The target was a polyketide cyclase from Actinomycetes, or possibly one domain of it.

Target sequence: MTTTSVPITVFARTTSGPAHTYRVIVPIDLARVFKPWGPFPGVAEVRDQTGPWDRPGTSRQTWFTDGSKADERLTETAANHGFAYELSGFTNVLAKLVSGVRGEWSFLPDGTGTSIRWTYDFRPLPGRRWIVAGPFKPLWTRYMRAALAKMVTVVQQTPGAIMEE

Starting nanobody, numbered sequentially along the chain: QVQLVESGGGLVQAEGSLRLSCLVSGDLDSYYIMGWYRQAPGKQREFVARIDLFGSTKYADSVRGRFTISKDNSKKTLYLQMGSLQPEDTAVYYCRLEGGTSYWGQGTQVTVSS

In silico complex, binder last:
């Protein structure tokens, strides 16, 4: 029996189609969009990425501005539609709260633009769900919204000519 | 534009089964997150089940073990298999395209008699 997971979902919209939005977000520089905020460190750098972030099984190590890290593995892709990944091996406070996190992205056409749905689905350790679902959740939701806003800015600022058909 | 049309509702006795269908029409492929919601008379619409882009499913606690969500990408159809139905499952059932912009079907009535 596993502890019930705690999903946290945020939404945003871009003015570009799903193909452009997807292609900008998938390889995005995490350090550019994940800045330190409240109790959360930002991303300092990514290390040991085993290939392009477009094949299931590709992995990398995310290092944070407080010196901690996590392991990340891409688990599913559907080009232009979405991707999912697993985060684990945390060396910060999350190691005491969760066994892992599943990240999920989807990109839905919305007029000439894109509606983004982004979920972090936390798997709490036994006895820790009340912390993750309680005080942690609203803080992480705000952090996700802040990071997503920066990603939308990057999408809007990236020329469509690179992805022009 | 995308349209969602539910079918398969009806009257059923307690402990019975029904399968709901939701046909997705329009210029949309099958790589989107879909869900089922329900609304009983005088109550707020509530979550029932969701299937994500890659086939992972989530259920409301009240239906876990009794209902199964699935989709058939080739037919652009979302299903909800409802078993062990109880009177409290009586509601209008809606399918939904999950996202920042929500699409809803018009609903199909399920009535479970005791």
């Amino acid at each position: 029996m596993t502890t019930t997971s705690v999903p946290i979902t945020v939404f945003a919209r871009t003015t570009s189609g799903p193909a452009h939005t997807y292609r900008v977000i998938v390889p995005i520089d995490l350090a550019r969009v994940f800045k330190p905020w409240g109790p959360f460190p930002g991303v300092a750098e990514v290390r040991d990425q085993t290939g392009p972030w477009d094949r299931p099984g590709t992995s990398r190590q995310t290092w944070f501005t407080d010196g901690s890290k996590a392991d990340e593995r891409l688990t599913e892709t559907a080009a232009n539609h979405g991707f999912a990944y697993e985060l684990s091996g945390f060396t910060n406070v999350l190691a005491k709260l969760v066994s892992g996190v599943r990240g999920e992205w989807s990109f839905l056409p919305d007029g000439t633009g894109t509606s983004i749905r982004w979920t972090y689905d936390f798997r709490p350790l036994p006895g820790r769900r009340w912390i993750v679902a309680g005080p942690f959740k609203p803080l992480w939701t705000r952090y996700m919204r802040a990071a997503l806003a920066k990603m939308v800015t990057v999408v809007q600022q990236t020329p469509g000519a690179i992805m022009e058909e | 534009q995308v349209q969602l049309v539910e079918s398969g509702g009806g009257l059923v006795q307690a402990e019975g089964s029904l399968r709901l269908s939701c046909l997705v029409s329009g210029d949309l492929d099958s790589y989107y997150i879909m869900g089922w919601y329900r609304q009983a008379p005088g109550k707020q619409r509530e979550f029932v089940a969701r299937i994500d882009l890659f086939g992972s499913t989530k259920y409301a606690d009240s239906v876990r073990g009794r209902f199964t969500i699935s989709k058939d990408n080739s037919k652009k159809t979302l299903y909800l298999q409802m078993g062990s139905l109880q009177p409290e499952d009586t509601a209008v059932y809606y399918c939904r395209l999950e996202g920042g912009t929500s699409y809803w079907g018009q609903g199909t009535q399920v009535t479970v008699s005791s």

All structures and outcomes were computed rather than measured, so every statement about binding is a prediction based on a modelled interface.

Round 1 changed aspartate 52 to glutamate in CDR2, and the variant ranked higher. Asp52 had formed a salt bridge with target Arg102 but lay near the like-charged Glu104. In a shifted pose, the longer Glu52 paired with target Arg117 instead, which may have eased that repulsion. Binder Phe54 gained contact and a backbone hydrogen bond with Glu104, while Lys58 lost its hydrogen bond to target Ser5. This design became the template for further substitutions.

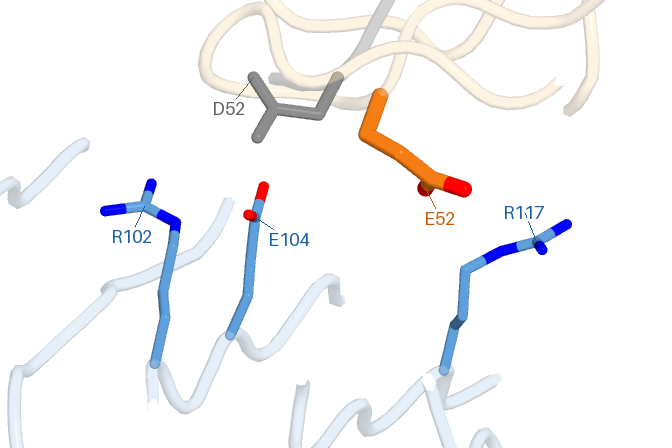
Aspartate 52 to glutamate near target Arg102, Glu104 and Arg117, with the old side chain gray, the new one orange and target residues blue. In every panel, a dashed line is a polar contact in that particular model; the description keeps to bonds found in a majority of the models.

Round 2 combined glutamate 52 to glycine, phenylalanine 54 to asparagine and glycine 100 to tyrosine. It was a far poorer predicted binder, with no reliable placement on the target. The substitutions removed both the salt bridge to Arg117 and the ring lying across target Glu76 to Ala78 and Gly82 to Ala84. Either loss could have mattered, as could the added bulk in CDR3.

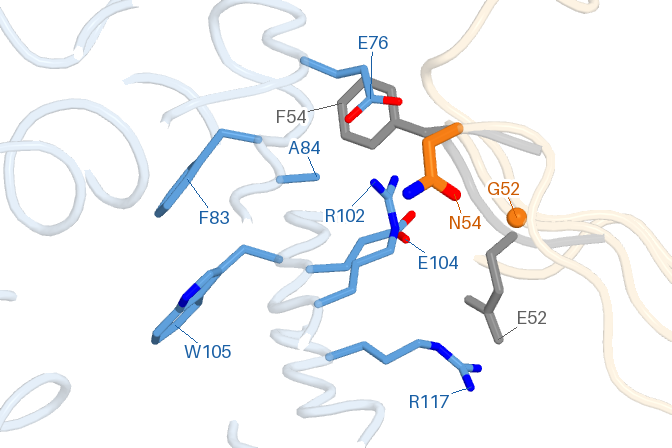
Phenylalanine 54 to asparagine and glutamate 52 to glycine, overlaid on the template pose near target Phe83, Ala84 and Arg117.

In round 3, aspartate 29 to serine, arginine 50 to glutamine and threonine 101 to tyrosine ranked much lower. The binding geometry was uncertain. In the template, Asp29 in CDR1 had rested against target His81, Arg50 in CDR2 had lain along Arg117, and Thr101 in CDR3 had no consistent partner. Removing a positive charge beside Arg117 was evidently not enough to help this combination.

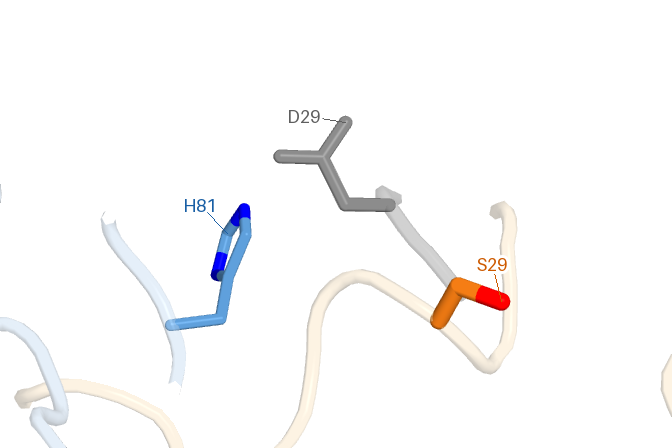
Aspartate 29 to serine, superimposed on the template pose beside target His81.

Round 4 tried lysine 58 to asparagine, glycine 100 to aspartate and threonine 101 to serine, which proved far inferior by the score. No dependable pose emerged. Lys58 had only grazed target Pro7 and Asp121, and Gly100 had only grazed Pro109 and Asp110, so the old contacts did not explain so large a drop.

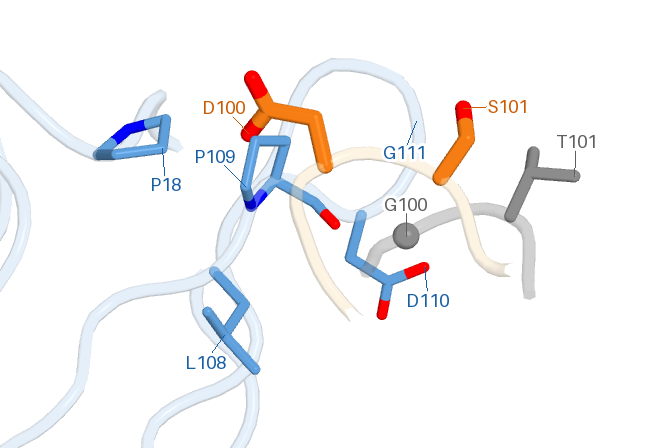
Glycine 100 to aspartate and threonine 101 to serine, placed on the template pose near target Pro109 and Asp110.

Round 5 changed serine 56 to arginine in CDR2 and gave a better predicted binder. Ser56 had scarcely reached target Glu104, whereas Arg56 lay against target Arg102. Arginines can stack their flat ends, and the added contact may have outweighed their shared charge. The gain came even though Ile33 lost contact with Arg117 and Phe54 lost its backbone hydrogen bond. Arg56 entered the template.

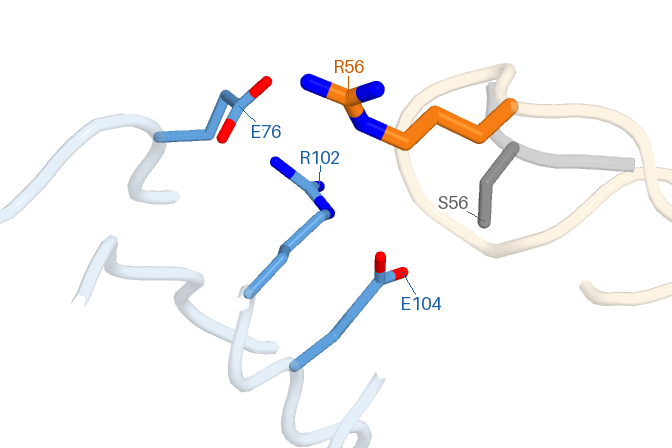
Serine 56 to arginine, with target Glu76, Arg102 and Glu104.

For round 6, the substitutions were tyrosine 31 to serine, glutamate 98 to aspartate and glycine 99 to asparagine. The design ranked far lower and could not be placed with confidence. Serine lacked the ring that had covered target Ala78 and His81, and a shorter acid in CDR3 might have strained the salt bridge from Glu98 to target Arg117.

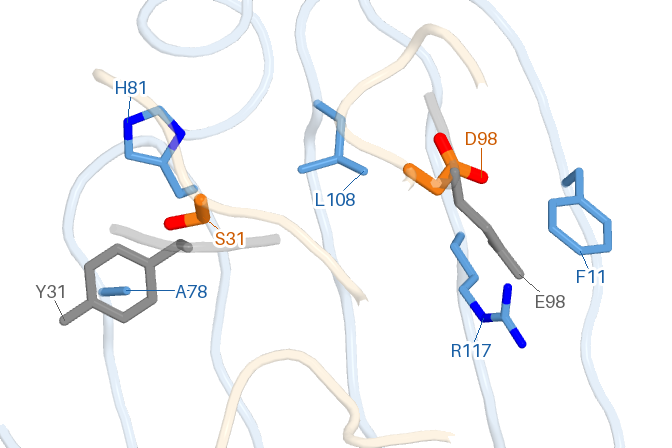
Tyrosine 31 to serine and glutamate 98 to aspartate, with target Ala78, His81 and Arg117.

Round 7 brought arginine 50 to aspartate, glutamate 98 to leucine and glycine 99 to leucine, and the result was much inferior by the score. Its pose was unresolved. Asp50 could in principle have attracted target Arg117, but Leu98 gave up an existing salt bridge to that residue. Replacing Gly99, which had brushed target Leu108, Pro109 and Ser115, may also have restricted the loop.

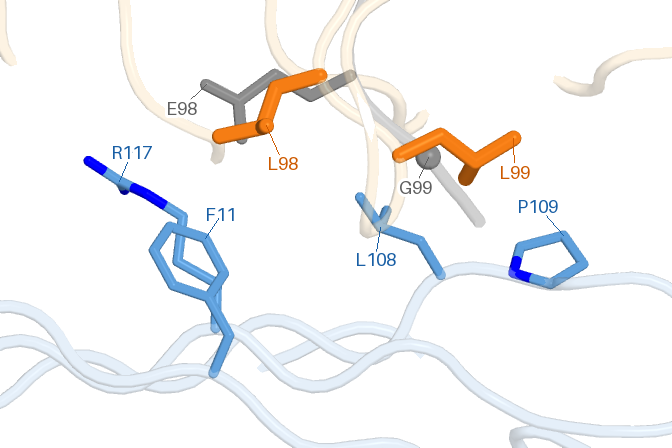
Glutamate 98 to leucine and glycine 99 to leucine, near target Leu108, Pro109 and Arg117.

A much poorer predicted binder came from round 8: tyrosine 31 to phenylalanine, phenylalanine 54 to leucine and arginine 56 to methionine. No trustworthy pose was found. Leucine kept position 54 hydrophobic but lacked the broad, flat face that had met the target's strands. The Tyr31 hydroxyl and the arginine beside target Arg102 disappeared too, so the cause could not be singled out.

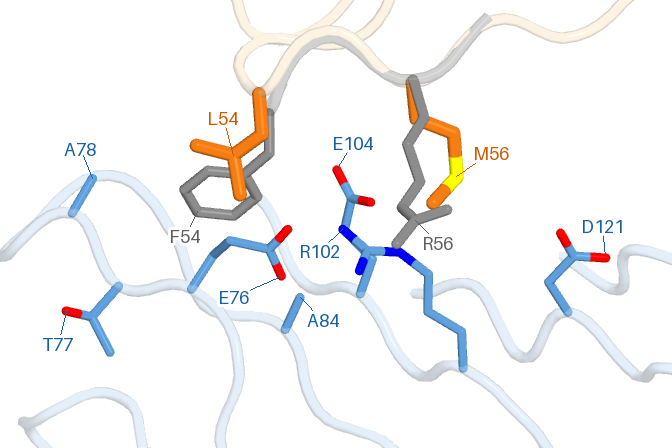
Phenylalanine 54 to leucine and arginine 56 to methionine, overlaid on the template pose near target Ala78, Ala84 and Arg102.

Round 9 joined leucine 53 to isoleucine, glycine 99 to serine and glycine 100 to aspartate. This design was superior by the score. Ile53 lay against target Glu104 and Ser106, without the backbone hydrogen bond Leu53 had made to Glu104, and Ser99 touched the target only lightly. Asp100 met target Phe11 and Arg13 and hydrogen-bonded to Ser115, despite the nearby negative charge of Asp110. Elsewhere, Ile33 regained Arg117, and Lys58 and Asp61 hydrogen-bonded to target Ser5 and Thr4. Asp100 had also been present in round 4, so any benefit from it seemed to depend on context. All three substitutions were carried forward.

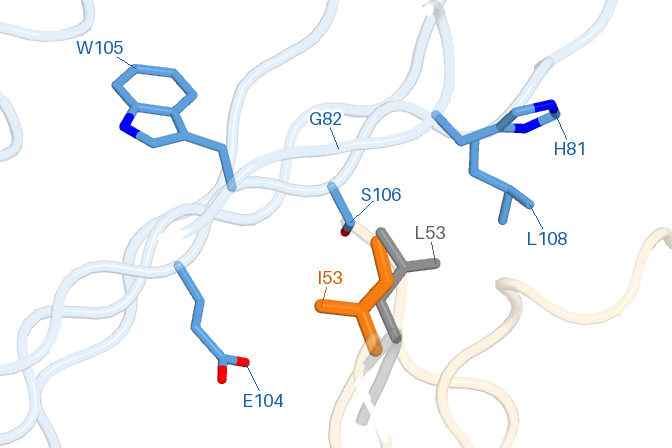
Leucine 53 to isoleucine, with target His81, Glu104 and Ser106.

Round 10 changed only glutamate 98 to isoleucine, and it ranked far lower. Glu98 had by then been in only faint contact with target Phe11 and Arg117. Ile98 found a hydrophobic partner in target Leu108, but the pose moved, costing the hydrogen bonds to Ser5 and Thr4 and the contact between Asp100 and Phe11. A new salt bridge from Arg56 to target Asp121 did not compensate. Losing an acid near Arg117 may have contributed.

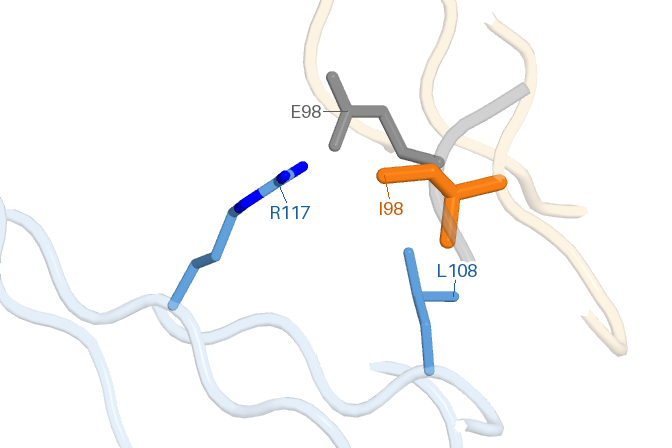
Glutamate 98 to isoleucine near target Leu108 and Arg117, with the previous binder superimposed on the new pose.

In round 11, aspartate 29 to serine, arginine 50 to glutamine and serine 99 to aspartate made a far poorer predicted binder, with no settled pose. The first two substitutions repeated round 3, casting suspicion on the pair without separating them. Asp99 also put a charge where serine had skimmed the hydrophobic target residues Phe11 and Leu108.

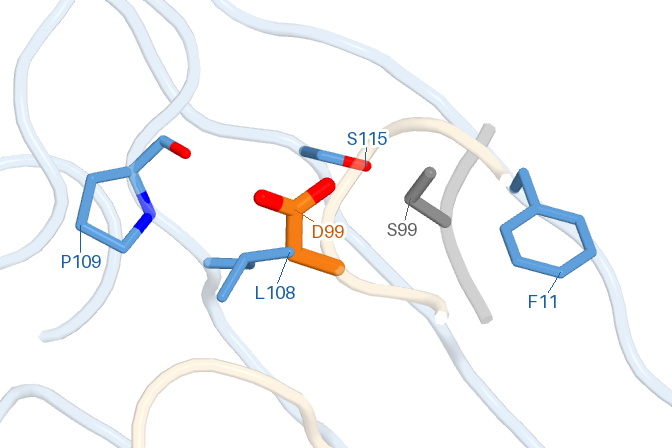
Serine 99 to aspartate, placed on the template pose near target Phe11, Leu108 and Ser115.

Round 12 tested phenylalanine 54 to isoleucine alone, which was greatly inferior by the score. Phe54 had spanned target Glu76 to Ala78 and Gly82 to Ala84, while Ile54 held only Gly82. As the pose shifted, Tyr32 met target Ser106 and Arg117, but Tyr31 left Ala78 and His81, and Ile33 left Arg117. A flat ring apparently suited this patch, with its small glycine and alanines, better than a branched side chain did.

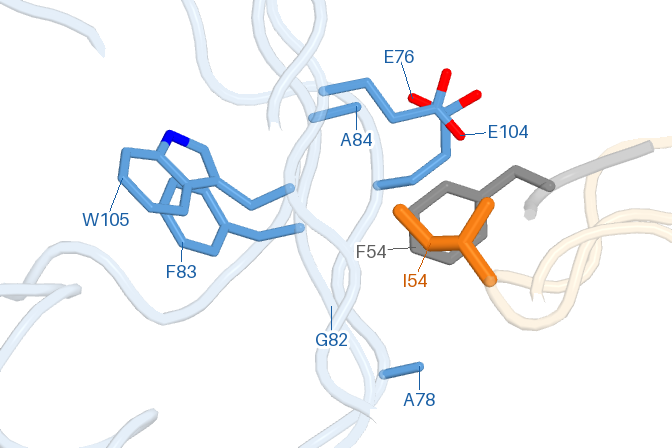
Phenylalanine 54 to isoleucine, with target Glu76, Ala78, Gly82, Phe83 and Ala84.

Round 13 combined tyrosine 31 to phenylalanine, phenylalanine 54 to tyrosine and arginine 56 to isoleucine. It ranked much lower, and its placement was unreliable. Tyr54 kept the ring but added a hydroxyl that the patch may not have accommodated. As in round 8, however, Tyr31 and Arg56 were also replaced, so tyrosine at 54 could not be judged separately.

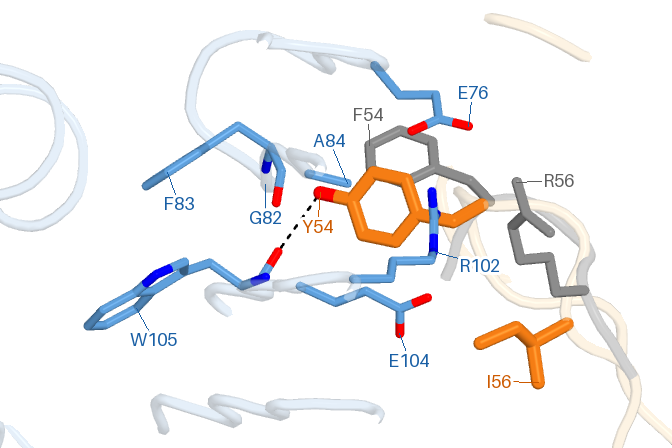
Phenylalanine 54 to tyrosine and arginine 56 to isoleucine, overlaid on the template pose near target Phe83, Ala84 and Arg102.

With isoleucine 33 to leucine, isoleucine 53 to leucine and lysine 58 to aspartate, round 14 gave a much poorer predicted binder. No convincing pose remained. The leucines altered the shapes resting on target Arg117, Glu104 and Ser106, though earlier templates had tolerated Leu53. Charge reversal was a plausible cause, since Lys58 had hydrogen-bonded to target Ser5 and formed a salt bridge with Asp121, which aspartate would repel.

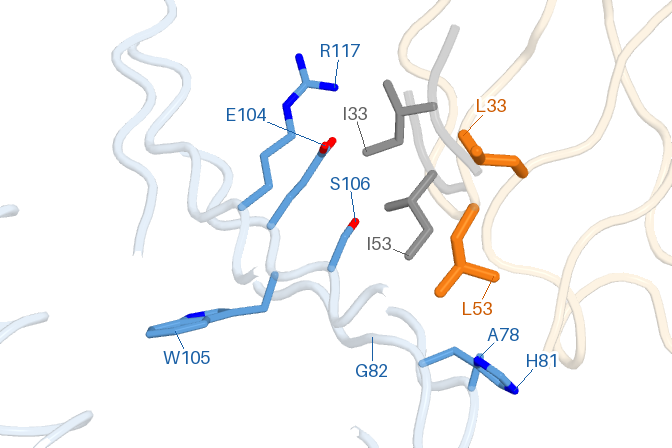
Isoleucine 53 to leucine and isoleucine 33 to leucine, with target Glu104, Ser106 and Arg117.

Round 15 made isoleucine 33 to glutamate, glutamate 98 to isoleucine and threonine 101 to glycine, and it ranked higher. Ile33 had simply rested on target Arg117, whereas Glu33 in CDR1 formed a salt bridge with it and also touched Leu108. Ile98 again met Leu108, and Gly101 just brushed Pro109. In the shifted pose, Tyr32 engaged target His81 as Tyr31 withdrew, and Ile53 moved to Ala78 and His81. Because Ile98 alone had ranked far lower on the same template, one or both accompanying substitutions made the difference. Glu33 plausibly supplied the negative charge near Arg117 that position 98 had lost. All three were kept.

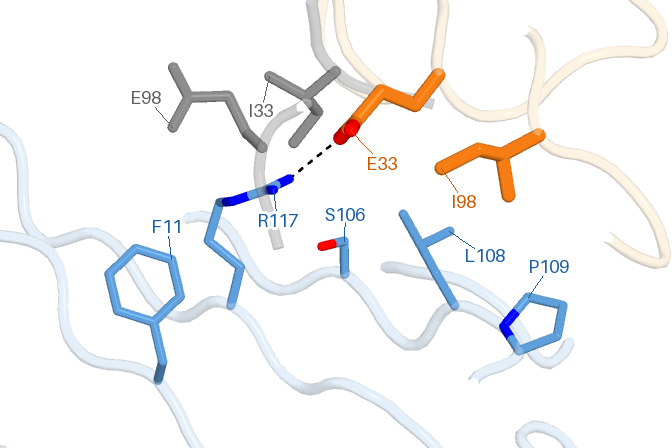
Isoleucine 33 to glutamate and glutamate 98 to isoleucine, with target Leu108 and Arg117.

The round 15 design was the best overall, ranking far higher than the start with a confidently predicted interface. It carried Glu33, Glu52, Ile53, Arg56, Ile98, Ser99, Asp100 and Gly101.

Final sequence: QVQLVESGGGLVQAEGSLRLSCLVSGDLDSYYEMGWYRQAPGKQREFVARIEIFGRTKYADSVRGRFTISKDNSKKTLYLQMGSLQPEDTAVYYCRLISDGSYWGQGTQVTVSS

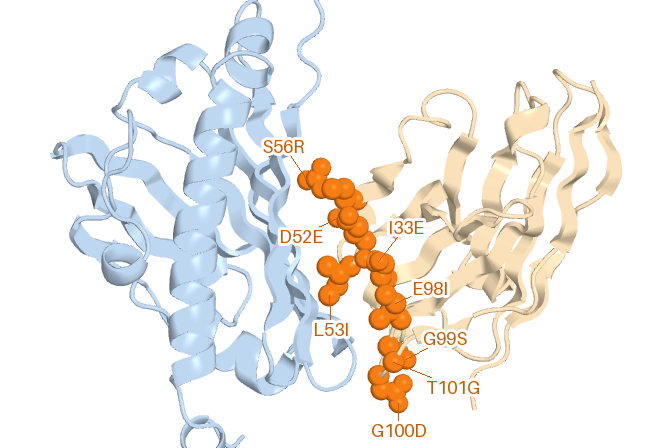
The final complex, with the target pale blue, the binder pale orange and side chains that differ from the start as orange spheres.

Against this target, the predictions favored phenylalanine at binder position 54, spread over the strands around target Ala78 and Gly82, with Ile53 and Tyr32 against His81. They favored glutamates at 52 and 33 to pair with target Arg117, and arginine at 56, which finally formed salt bridges with Glu104 and Asp121. Hydrophobic Ile98 against target Leu108 was favored only alongside Glu33 and Gly101. The clearest changes to avoid were swapping the ring at 54 for isoleucine and introducing Ile98 alone. Replacing Tyr31, Arg50 or Lys58 was also disfavored, though these were only ever tested together with other substitutions.